Designing a nanobody against AF_1052

A phenylalanine on a strand, ringed by binder side chains, marks this site on AF_1052, an uncharacterized protein from Archaeoglobus fulgidus. All structures and binding effects here are computed estimates that only experiments could confirm.

Target sequence: HSYTSVSGNLNEKVETDIEIIFVKVTGDATKVNVYFWVKNTGSTRLDADLVRMSDIFFTSSTTYLHFTGSDTGVTFTIENGDGDEYWERGETLKVAVENIDANQMPQDEYLLTFVLYNGVRANDYFSW

Starting nanobody: QVQLVESGGGLVQPGGSLRLSCAASGRTSSRSSLDYMAWFRQAPGQGLEAVATINKDGDYIYYADSVKGRFTISRDNSKNTLYLQMNSLRAEDTAVYYCAANDRRERGKSYWGQGTLVTVSS

In silico complex, binder last:
Amino acid sequence: HSYTSVSGNLNEKVETDIEIIFVKVTGDATKVNVYFWVKNTGSTRLDADLVRMSDIFFTSSTTYLHFTGSDTGVTFTIENGDGDEYWERGETLKVAVENIDANQMPQDEYLLTFVLYNGVRANDYFSW
Amino acid sequence: QVQLVESGGGLVQPGGSLRLSCAASGRTSSRSSLDYMAWFRQAPGQGLEAVATINKDGDYIYYADSVKGRFTISRDNSKNTLYLQMNSLRAEDTAVYYCAANDRRERGKSYWGQGTLVTVSS
């Protein structure tokens, strides 16, 4: 199974659940910023360094954008994190994708897909 | 479509209290599909910070560490209104406060209010 091959731990995948709870888009004629908040609704805590390796996709009928934590303008912040390297059950992760060139992101309805390092995903929609 | 309108912001001294309200309006079927509601804030030059979140049933409540013990989120589903009671206010609580709600239907969407300014100043 793909999650087992990637993570080497099927129990982590089964115990992982996440939910995008809010999305906010800001911007102007030159840049777009997308912010979203993800709640850890599962039963396991997740390694923050691995979480920062997760994938972010914005897709529409005409547009496909892919970001990772290594991209400029992408930040991951565990809200109320104590710096202990884990995203705990019930905690919220703020994900910011900032300074996207507005020419690369036409106004449309987008599917936001957030894919954790272990393959667990959450989806939501936003308009720009 | 759901519209969110905040009220209750203003100028208050440190140590004071303020109560914010956020009224959700629109068709009953749209308002009844809301699940999570939240208060966010943004100080000048800062990003959006989640202050407090509550789900429809009230059995999930989140507070930012910076406000725990001082702020209380609540909602009245019969009035489709979200509240934030802010006590023991500090200068660092100065910000525009935004109400947000998500739609739990298949195409969940986030709704955001226009914001209400809270200034804590002596």
């Amino acid at each position: 199974h793909s999650y087992t091959s990637v993570s080497g731990n099927l129990n982590e995948k089964v115990e992982t659940d996440i939910e995008i709870i809010f999305v906010k888009v800001t911007g102007d004629a030159t840049k777009v910023n997308v912010y979203f908040w993800v709640k850890n609704t599962g039963s396991t805590r997740l390694d923050a360094d691995l979480v920062r390796m997760s994938d972010i996709f914005f897709t529409s009928s005409t547009t496909y954008l892919h970001f990772t934590g290594s991209d400029t303008g992408v930040t991951f912040t565990i809200e109320n994190g104590d710096g202990d390297e884990y995203w705990e059950r019930g905690e919220t992760l703020k994900v910011a994708v900032e300074n996207i060139d507005a020419n690369q992101m036409p106004q449309d309805e987008y599917l936001l897909t957030f894919v954790l390092y272990n393959g667990v995903r959450a989806n939501d929609y936003f308009s720009w | 479509q759901v519209q969110l309108v905040e009220s209750g912001g203003g100028l208050v001294q440190p140590g004071g209290s303020l109560r914010l309200s956020c009224a959700a309006s629109g068709r009953t079927s749209s308002r009844s599909s809301l699940d999570y509601m939240a208060w966010f804030r943004q100080a000048p030059g800062q990003g959006l910070e989640a202050v407090a979140t509550i789900n429809k049933d009230g059995d999930y409540i989140y507070y930012a560490d910076s406000v725990k013990g001082r702020f209380t989120i609540s909602r009245d589903n019969s009035k489709n209104t979200l509240y934030l009671q802010m006590n023991s206010l500090r200068a660092e609580d100065t910000a525009v406060y935004y109400c947000a709600a998500n739609d739990r239907r298949e195409r969940g969407k986030s709704y955001w209010g226009q914001g209400t300014l809270v200034t804590v100043s002596s």

Numbering runs sequentially along each chain, without an antibody scheme. The phenylalanine is target Phe22, initially surrounded by binder Tyr36, Ala38, Phe40, Thr53 and Ala100. Each trial makes substitutions in the current lead, the best binder so far, and is compared with it. Only improvements carry forward.

1. Q: Binder Tyr36 in CDR1 hydrogen-bonds to target Glu19 and rests against Glu19, Ile21, Phe22 and Lys39. What does Y36N do?

A: Predicted affinity falls sharply. Asparagine only grazes those residues, probably because it is too small to cover the surface beneath the ring.

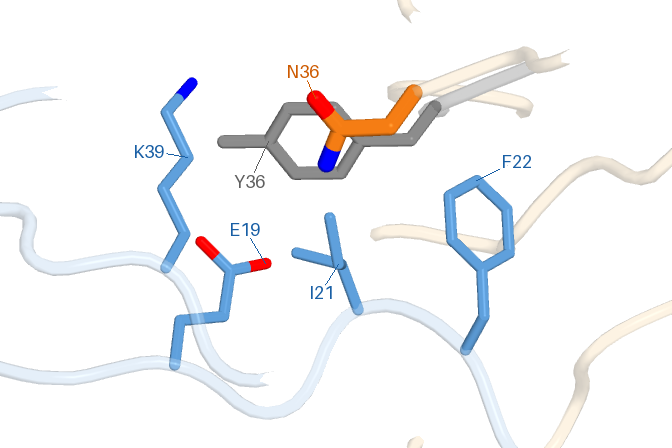
Y36N beside target Glu19, Ile21, Phe22 and Lys39, with the old side chain gray, the new one orange and target residues blue. In every panel, a dashed line is a polar contact in that particular model; a bond that most other predictions lack is treated as absent in the text.

2. Q: Binder Ser30 and Arg31 in CDR1 make no lasting contact, while Asn102 in CDR3 hydrogen-bonds to the backbone of target Ile21. How do S30G, R31S and N102A fare together?

A: The combination is predicted to destabilize the complex. Ala102 gives up the hydrogen bond and leans on target Phe22, but this trial alone cannot assign the loss to any one substitution.

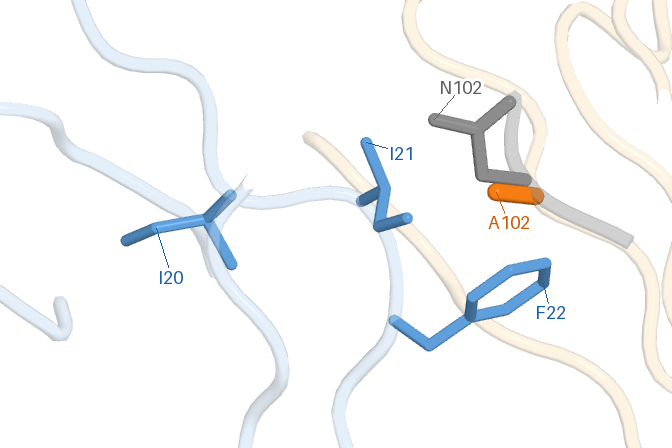
N102A near target Ile20, Ile21 and Phe22.

3. Q: Binder Tyr60 in CDR2 lies against target Lys39 and hydrogen-bonds to the backbone of target Gly90. What happens with Y60W?

A: It is predicted to be tolerated, without a gain. Tryptophan keeps both interactions and also presses against Gly90, so it appears to do much the same job.

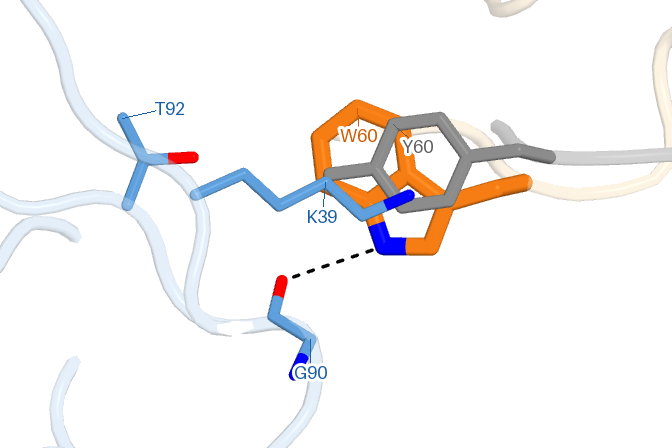
Y60W with target Lys39, Gly90 and Thr92.

4. Q: What does N102A do alone, replacing the binder asparagine that bonds to the backbone of target Ile21?

A: Predicted affinity holds about level. Alanine's contact with target Phe22 may offset the missing bond. The loss in trial 2 therefore seems to involve the CDR1 substitutions, alone or combined with N102A, although their contacts do not explain it.

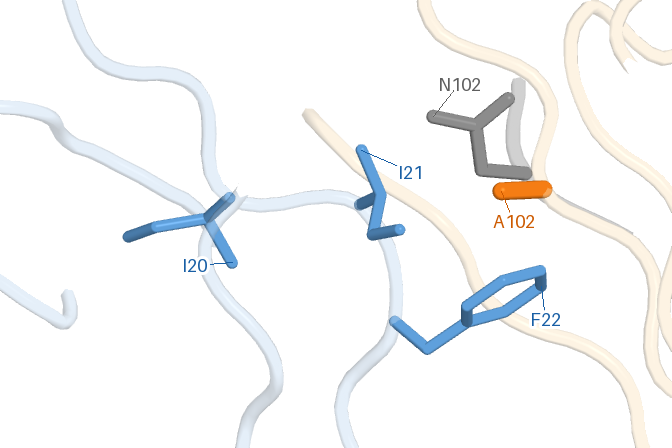
N102A beside target Ile20, Ile21 and Phe22.

5. Q: How does Y60Q fare, where binder Tyr60 meets target Lys39 and Gly90?

A: It is probably disfavored by the calculation. Glutamine only brushes Lys39 and loses the bond to Gly90, which may loosen the hold of CDR2.

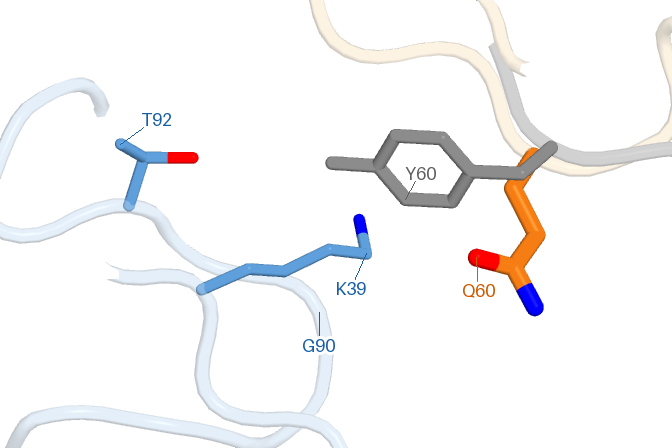
Y60Q near target Lys39, Gly90 and Thr92.

6. Q: Binder Met37 in CDR1 has only glancing contact with target Phe22. What is the effect of M37V?

A: Predicted affinity falls. Valine touches Phe22 just as lightly, so direct contacts offer no explanation. Elsewhere, binder Arg107 loses its interactions with target Glu109 and Tyr125, which could reflect an indirect shift of the loops.

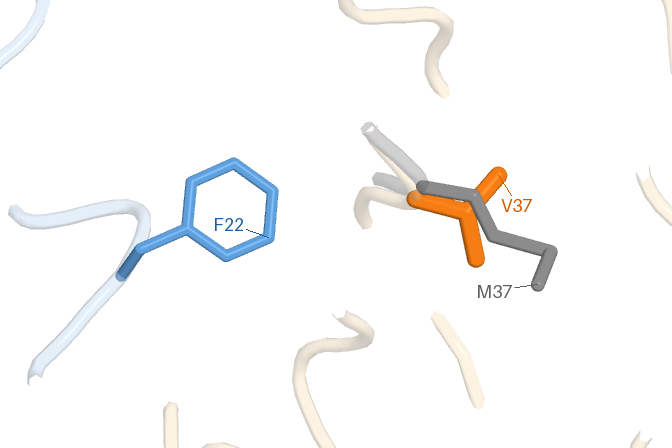
M37V beside target Phe22.

7. Q: Binder Arg107 in CDR3 lies against target Glu109 and Tyr125, forming a salt bridge with the glutamate. What follows from R107K?

A: The substitution is predicted to be harmful. Lysine keeps the charge but merely skims target Glu19, Asp124 and Tyr125. Close packing may matter more here than positive charge itself.

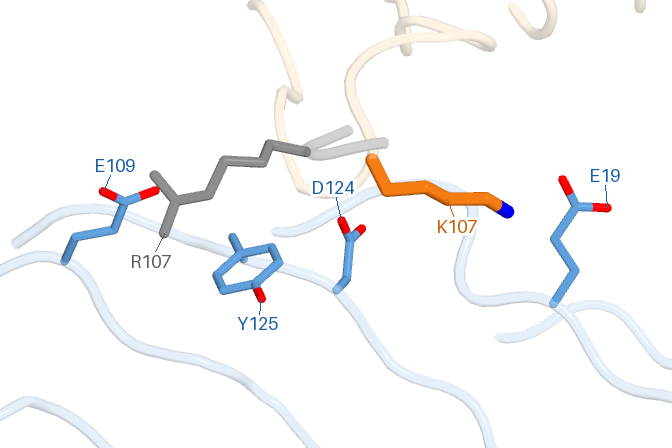
R107K with target Glu19, Glu109, Asp124 and Tyr125.

8. Q: Binder Tyr60 contacts target Lys39 and Gly90, while in CDR3 Ala101 grazes target Phe22 and binder Glu106 has no regular partner. What do Y60S, A101V and E106F do together?

A: They are predicted to be harmless but no improvement. Ser60 hydrogen-bonds to Lys39, Val101 still grazes Phe22, and Phe106 finds no lasting contact. The serine's bond may compensate for the lost ring, though its effect is not isolated.

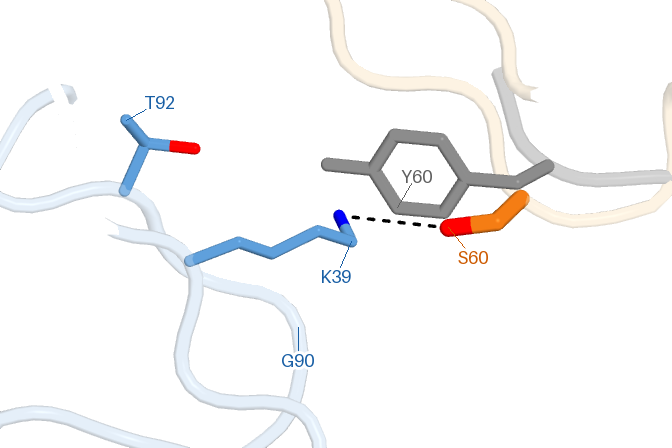
Y60S beside target Lys39, Gly90 and Thr92.

9. Q: Binder Lys109 in CDR3 lightly touches target Asp124 and Tyr125. How does K109R compare?

A: Predicted affinity rises, and K109R enters the current lead. Binder Arg109 forms a salt bridge with target Glu109. Its longer reach and broad charged tip probably let it engage an acid that lysine misses.

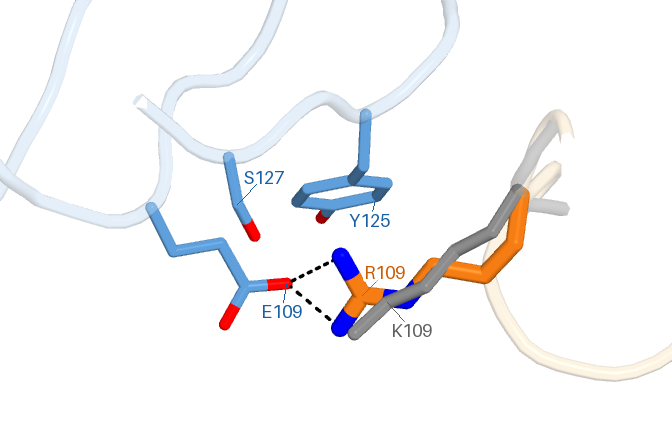
K109R near target Glu109, Tyr125 and Ser127.

10. Q: Binder Ser110 in CDR3 sits against target Val23 and hydrogen-bonds to its backbone. What does S110W do?

A: It is predicted to be severely damaging. The binder cannot be placed reliably, so its new contacts are unknown. A plausible reason is that tryptophan has no room so close to the target strand.

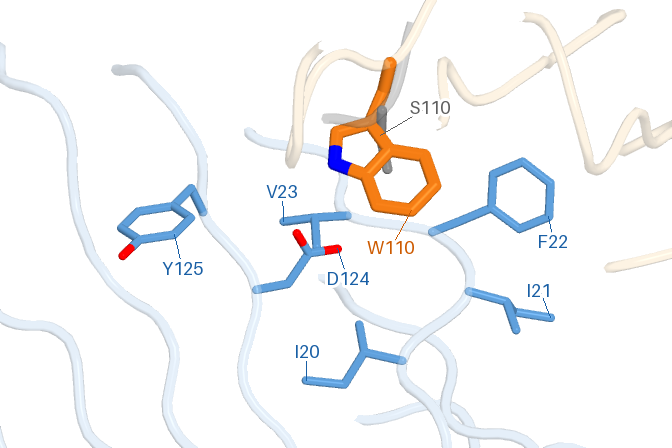
S110W with target Ile21, Phe22, Val23, Asp124 and Tyr125.

11. Q: In the current lead, Tyr36 covers target Glu19, Ile21 and Phe22 and hydrogen-bonds to Glu19 and Lys39. What happens with Y36K?

A: The calculation strongly disfavors it and yields no dependable binding arrangement. A flexible, charged chain is presumably a poor replacement for a ring over this partly hydrophobic patch, even with an acid nearby.

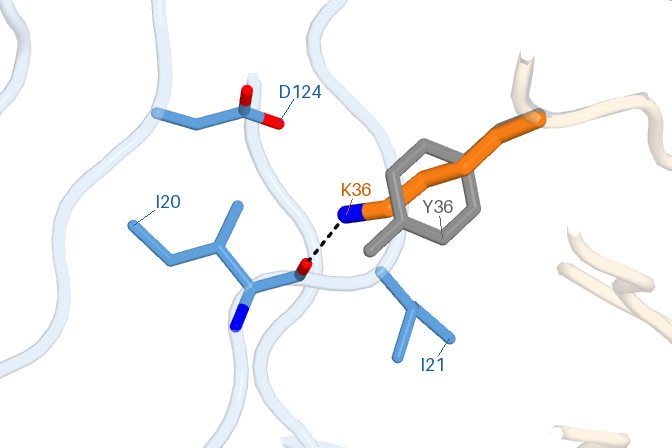
Y36K near target Ile20, Ile21 and Asp124, with the old binder superimposed on the new pose.

12. Q: Binder Asp35 in CDR1 sits near target Glu19, another negative charge. What is the effect of D35R?

A: Predicted affinity falls. Arg35 does form a salt bridge with Glu19, but binder Tyr36 loses its hydrogen bond to target Lys39. The contacts do not clearly explain the result, though disturbing that neighbor might outweigh the charge pairing.

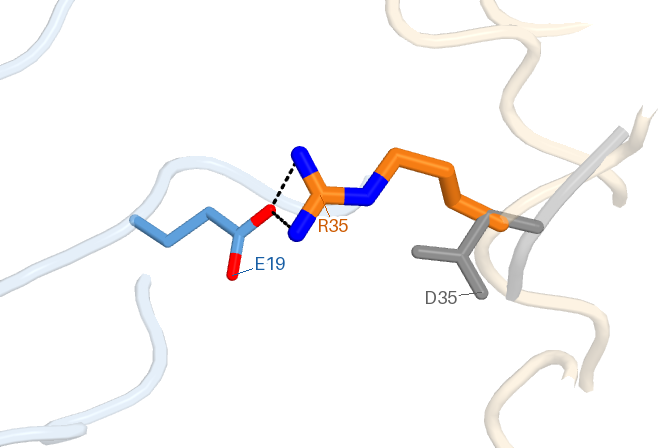
D35R beside target Glu19.

13. Q: How does S110D fare, where binder Ser110 touches target Val23 and bonds to its backbone?

A: It is predicted to destabilize the complex greatly. Aspartate keeps the backbone bond and contacts target Phe22, but brings its charge close to target Asp124. Repulsion and the cost of shielding an acid from water are likely causes.

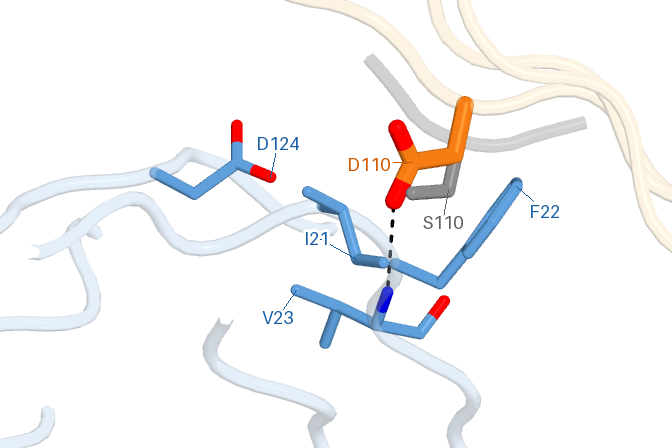
S110D near target Ile21, Phe22, Val23 and Asp124.

14. Q: What follows from Y60K, which replaces the binder ring that meets target Lys39 and Gly90?

A: Predicted affinity falls steeply. Lys60 has no persistent contact, and binder Tyr36 loses its hydrogen bonds to target Glu19 and Lys39. Repulsion from Lys39 is plausible, and would fit the pattern that the tolerated variants at position 60 stay engaged with that lysine.

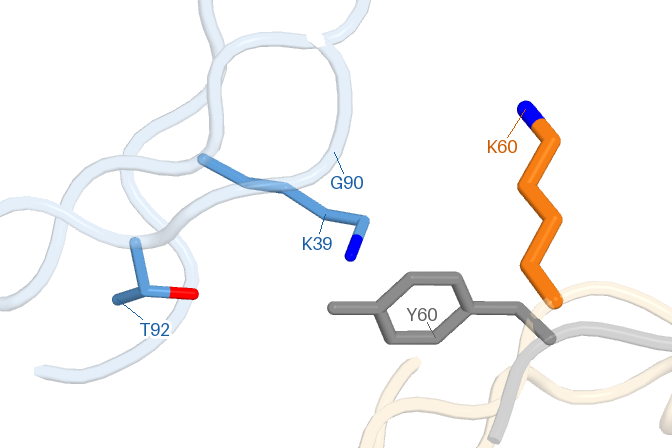
Y60K with target Lys39, Gly90 and Thr92.

15. Q: Binder Ser29 and Arg31 in CDR1 lack stable contacts, while Asn102 bonds to the backbone of target Ile21 and now touches Phe22. What do S29G, R31F and N102K do together?

A: They are predicted to be slightly helpful, and all three join the current lead. Lys102 bonds to the backbone of target Ile20, lies along Ile21 and forms a salt bridge with Asp124. Binder Gly29 and Phe31 remain unengaged. The lysine's contacts suit this surface, but the gain can be credited only to the set.

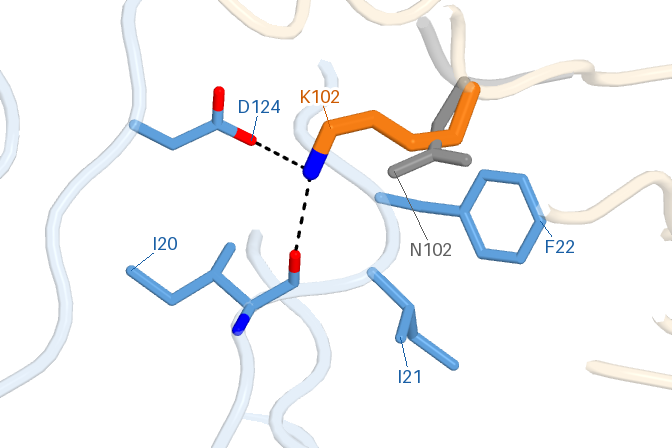
N102K beside target Ile20, Ile21, Phe22 and Asp124.

16. Q: Binder Arg107 now rests against target Tyr125 without its earlier salt bridge. How does R107V compare?

A: It is predicted to be advantageous and is carried forward. Valine nestles against target Asn123 and Tyr125. Binder Arg105 gains a salt bridge with target Glu19, and the backbone of binder Gly108 bonds to target Asp124. With binder Arg109 already pairing with target Glu109, a compact side chain here may let CDR3 settle more closely.

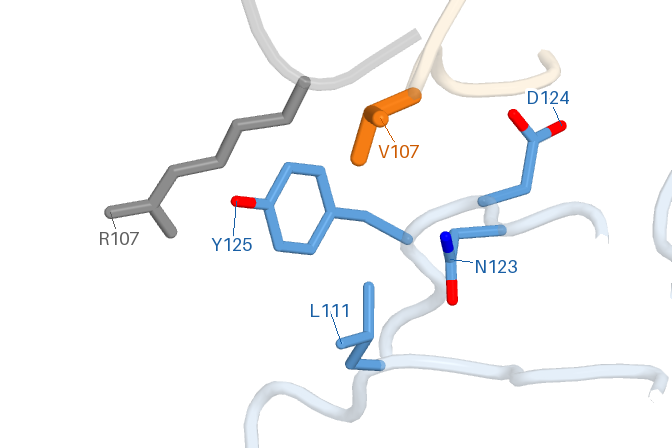
R107V near target Leu111, Asn123, Asp124 and Tyr125, with the old binder superimposed on the new pose.

17. Q: Binder Tyr36 still bonds to target Glu19 and covers Glu19, Ile21 and Phe22. What does Y36N do in the current lead?

A: The calculation disfavors it. Asparagine keeps the hydrogen bond this time but loses the packing, which suggests that the ring's surface contributes something the bond cannot replace.

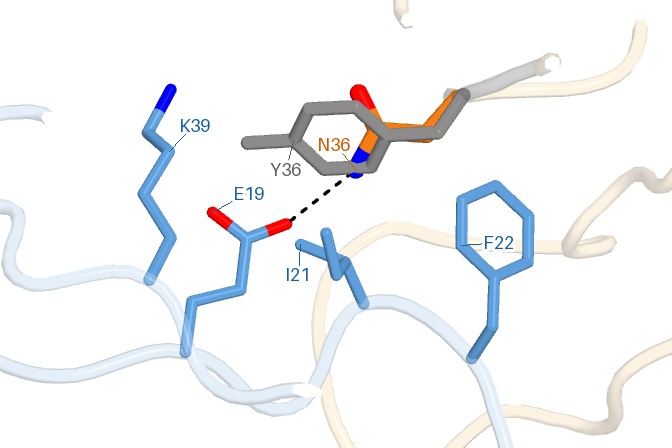
Y36N with target Glu19, Ile21, Phe22 and Lys39.

The best design overall carries S29G, R31F, N102K, R107V and K109R. The calculation favors it by a wide margin over the start and models its interface with confidence.

Final nanobody: QVQLVESGGGLVQPGGSLRLSCAASGRTGSFSSLDYMAWFRQAPGQGLEAVATINKDGDYIYYADSVKGRFTISRDNSKNTLYLQMNSLRAEDTAVYYCAAKDRREVGRSYWGQGTLVTVSS

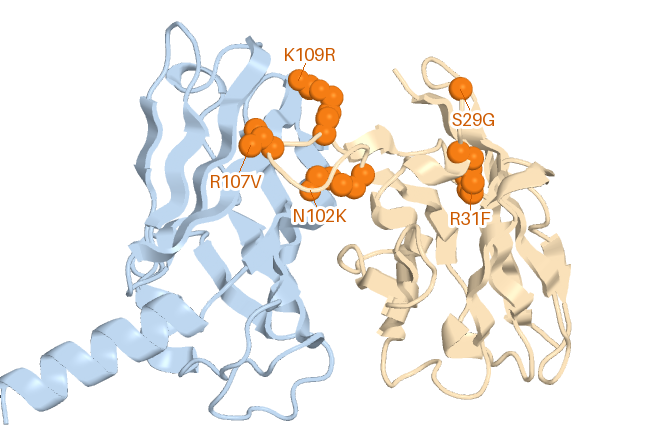
The whole final complex, with the target pale blue, the binder pale orange and side chains that differ from the start as orange spheres.

What does this target want from a binder? The predictions favor a core built around target Phe22, with aromatic binder Tyr36 covering it along with target Glu19 and Ile21. Binder framework residues Phe40, Leu48 and Trp112 extend the packing to target Trp37, though no trial tests them. Binder position 110 appears to need a small, neutral hydrogen-bonding side chain such as serine against target Val23. Position 60 does best when it stays in contact with target Lys39, as tyrosine and tryptophan do, and as serine does in one combination.

In CDR3, the predictions favor arginine at 109 to reach target Glu109 and, alongside it, compact valine at 107 against target Asn123 and Tyr125. Lysine at binder position 102 fits beside target Asp124, although its separate value is unknown.

The calculations argue against removing the ring at binder position 36, adding bulk or negative charge at 110, and placing lysine at 60 or 107. They also disfavor M37V and D35R, so neither a nearly contact-free position nor a new salt bridge guarantees a safe substitution.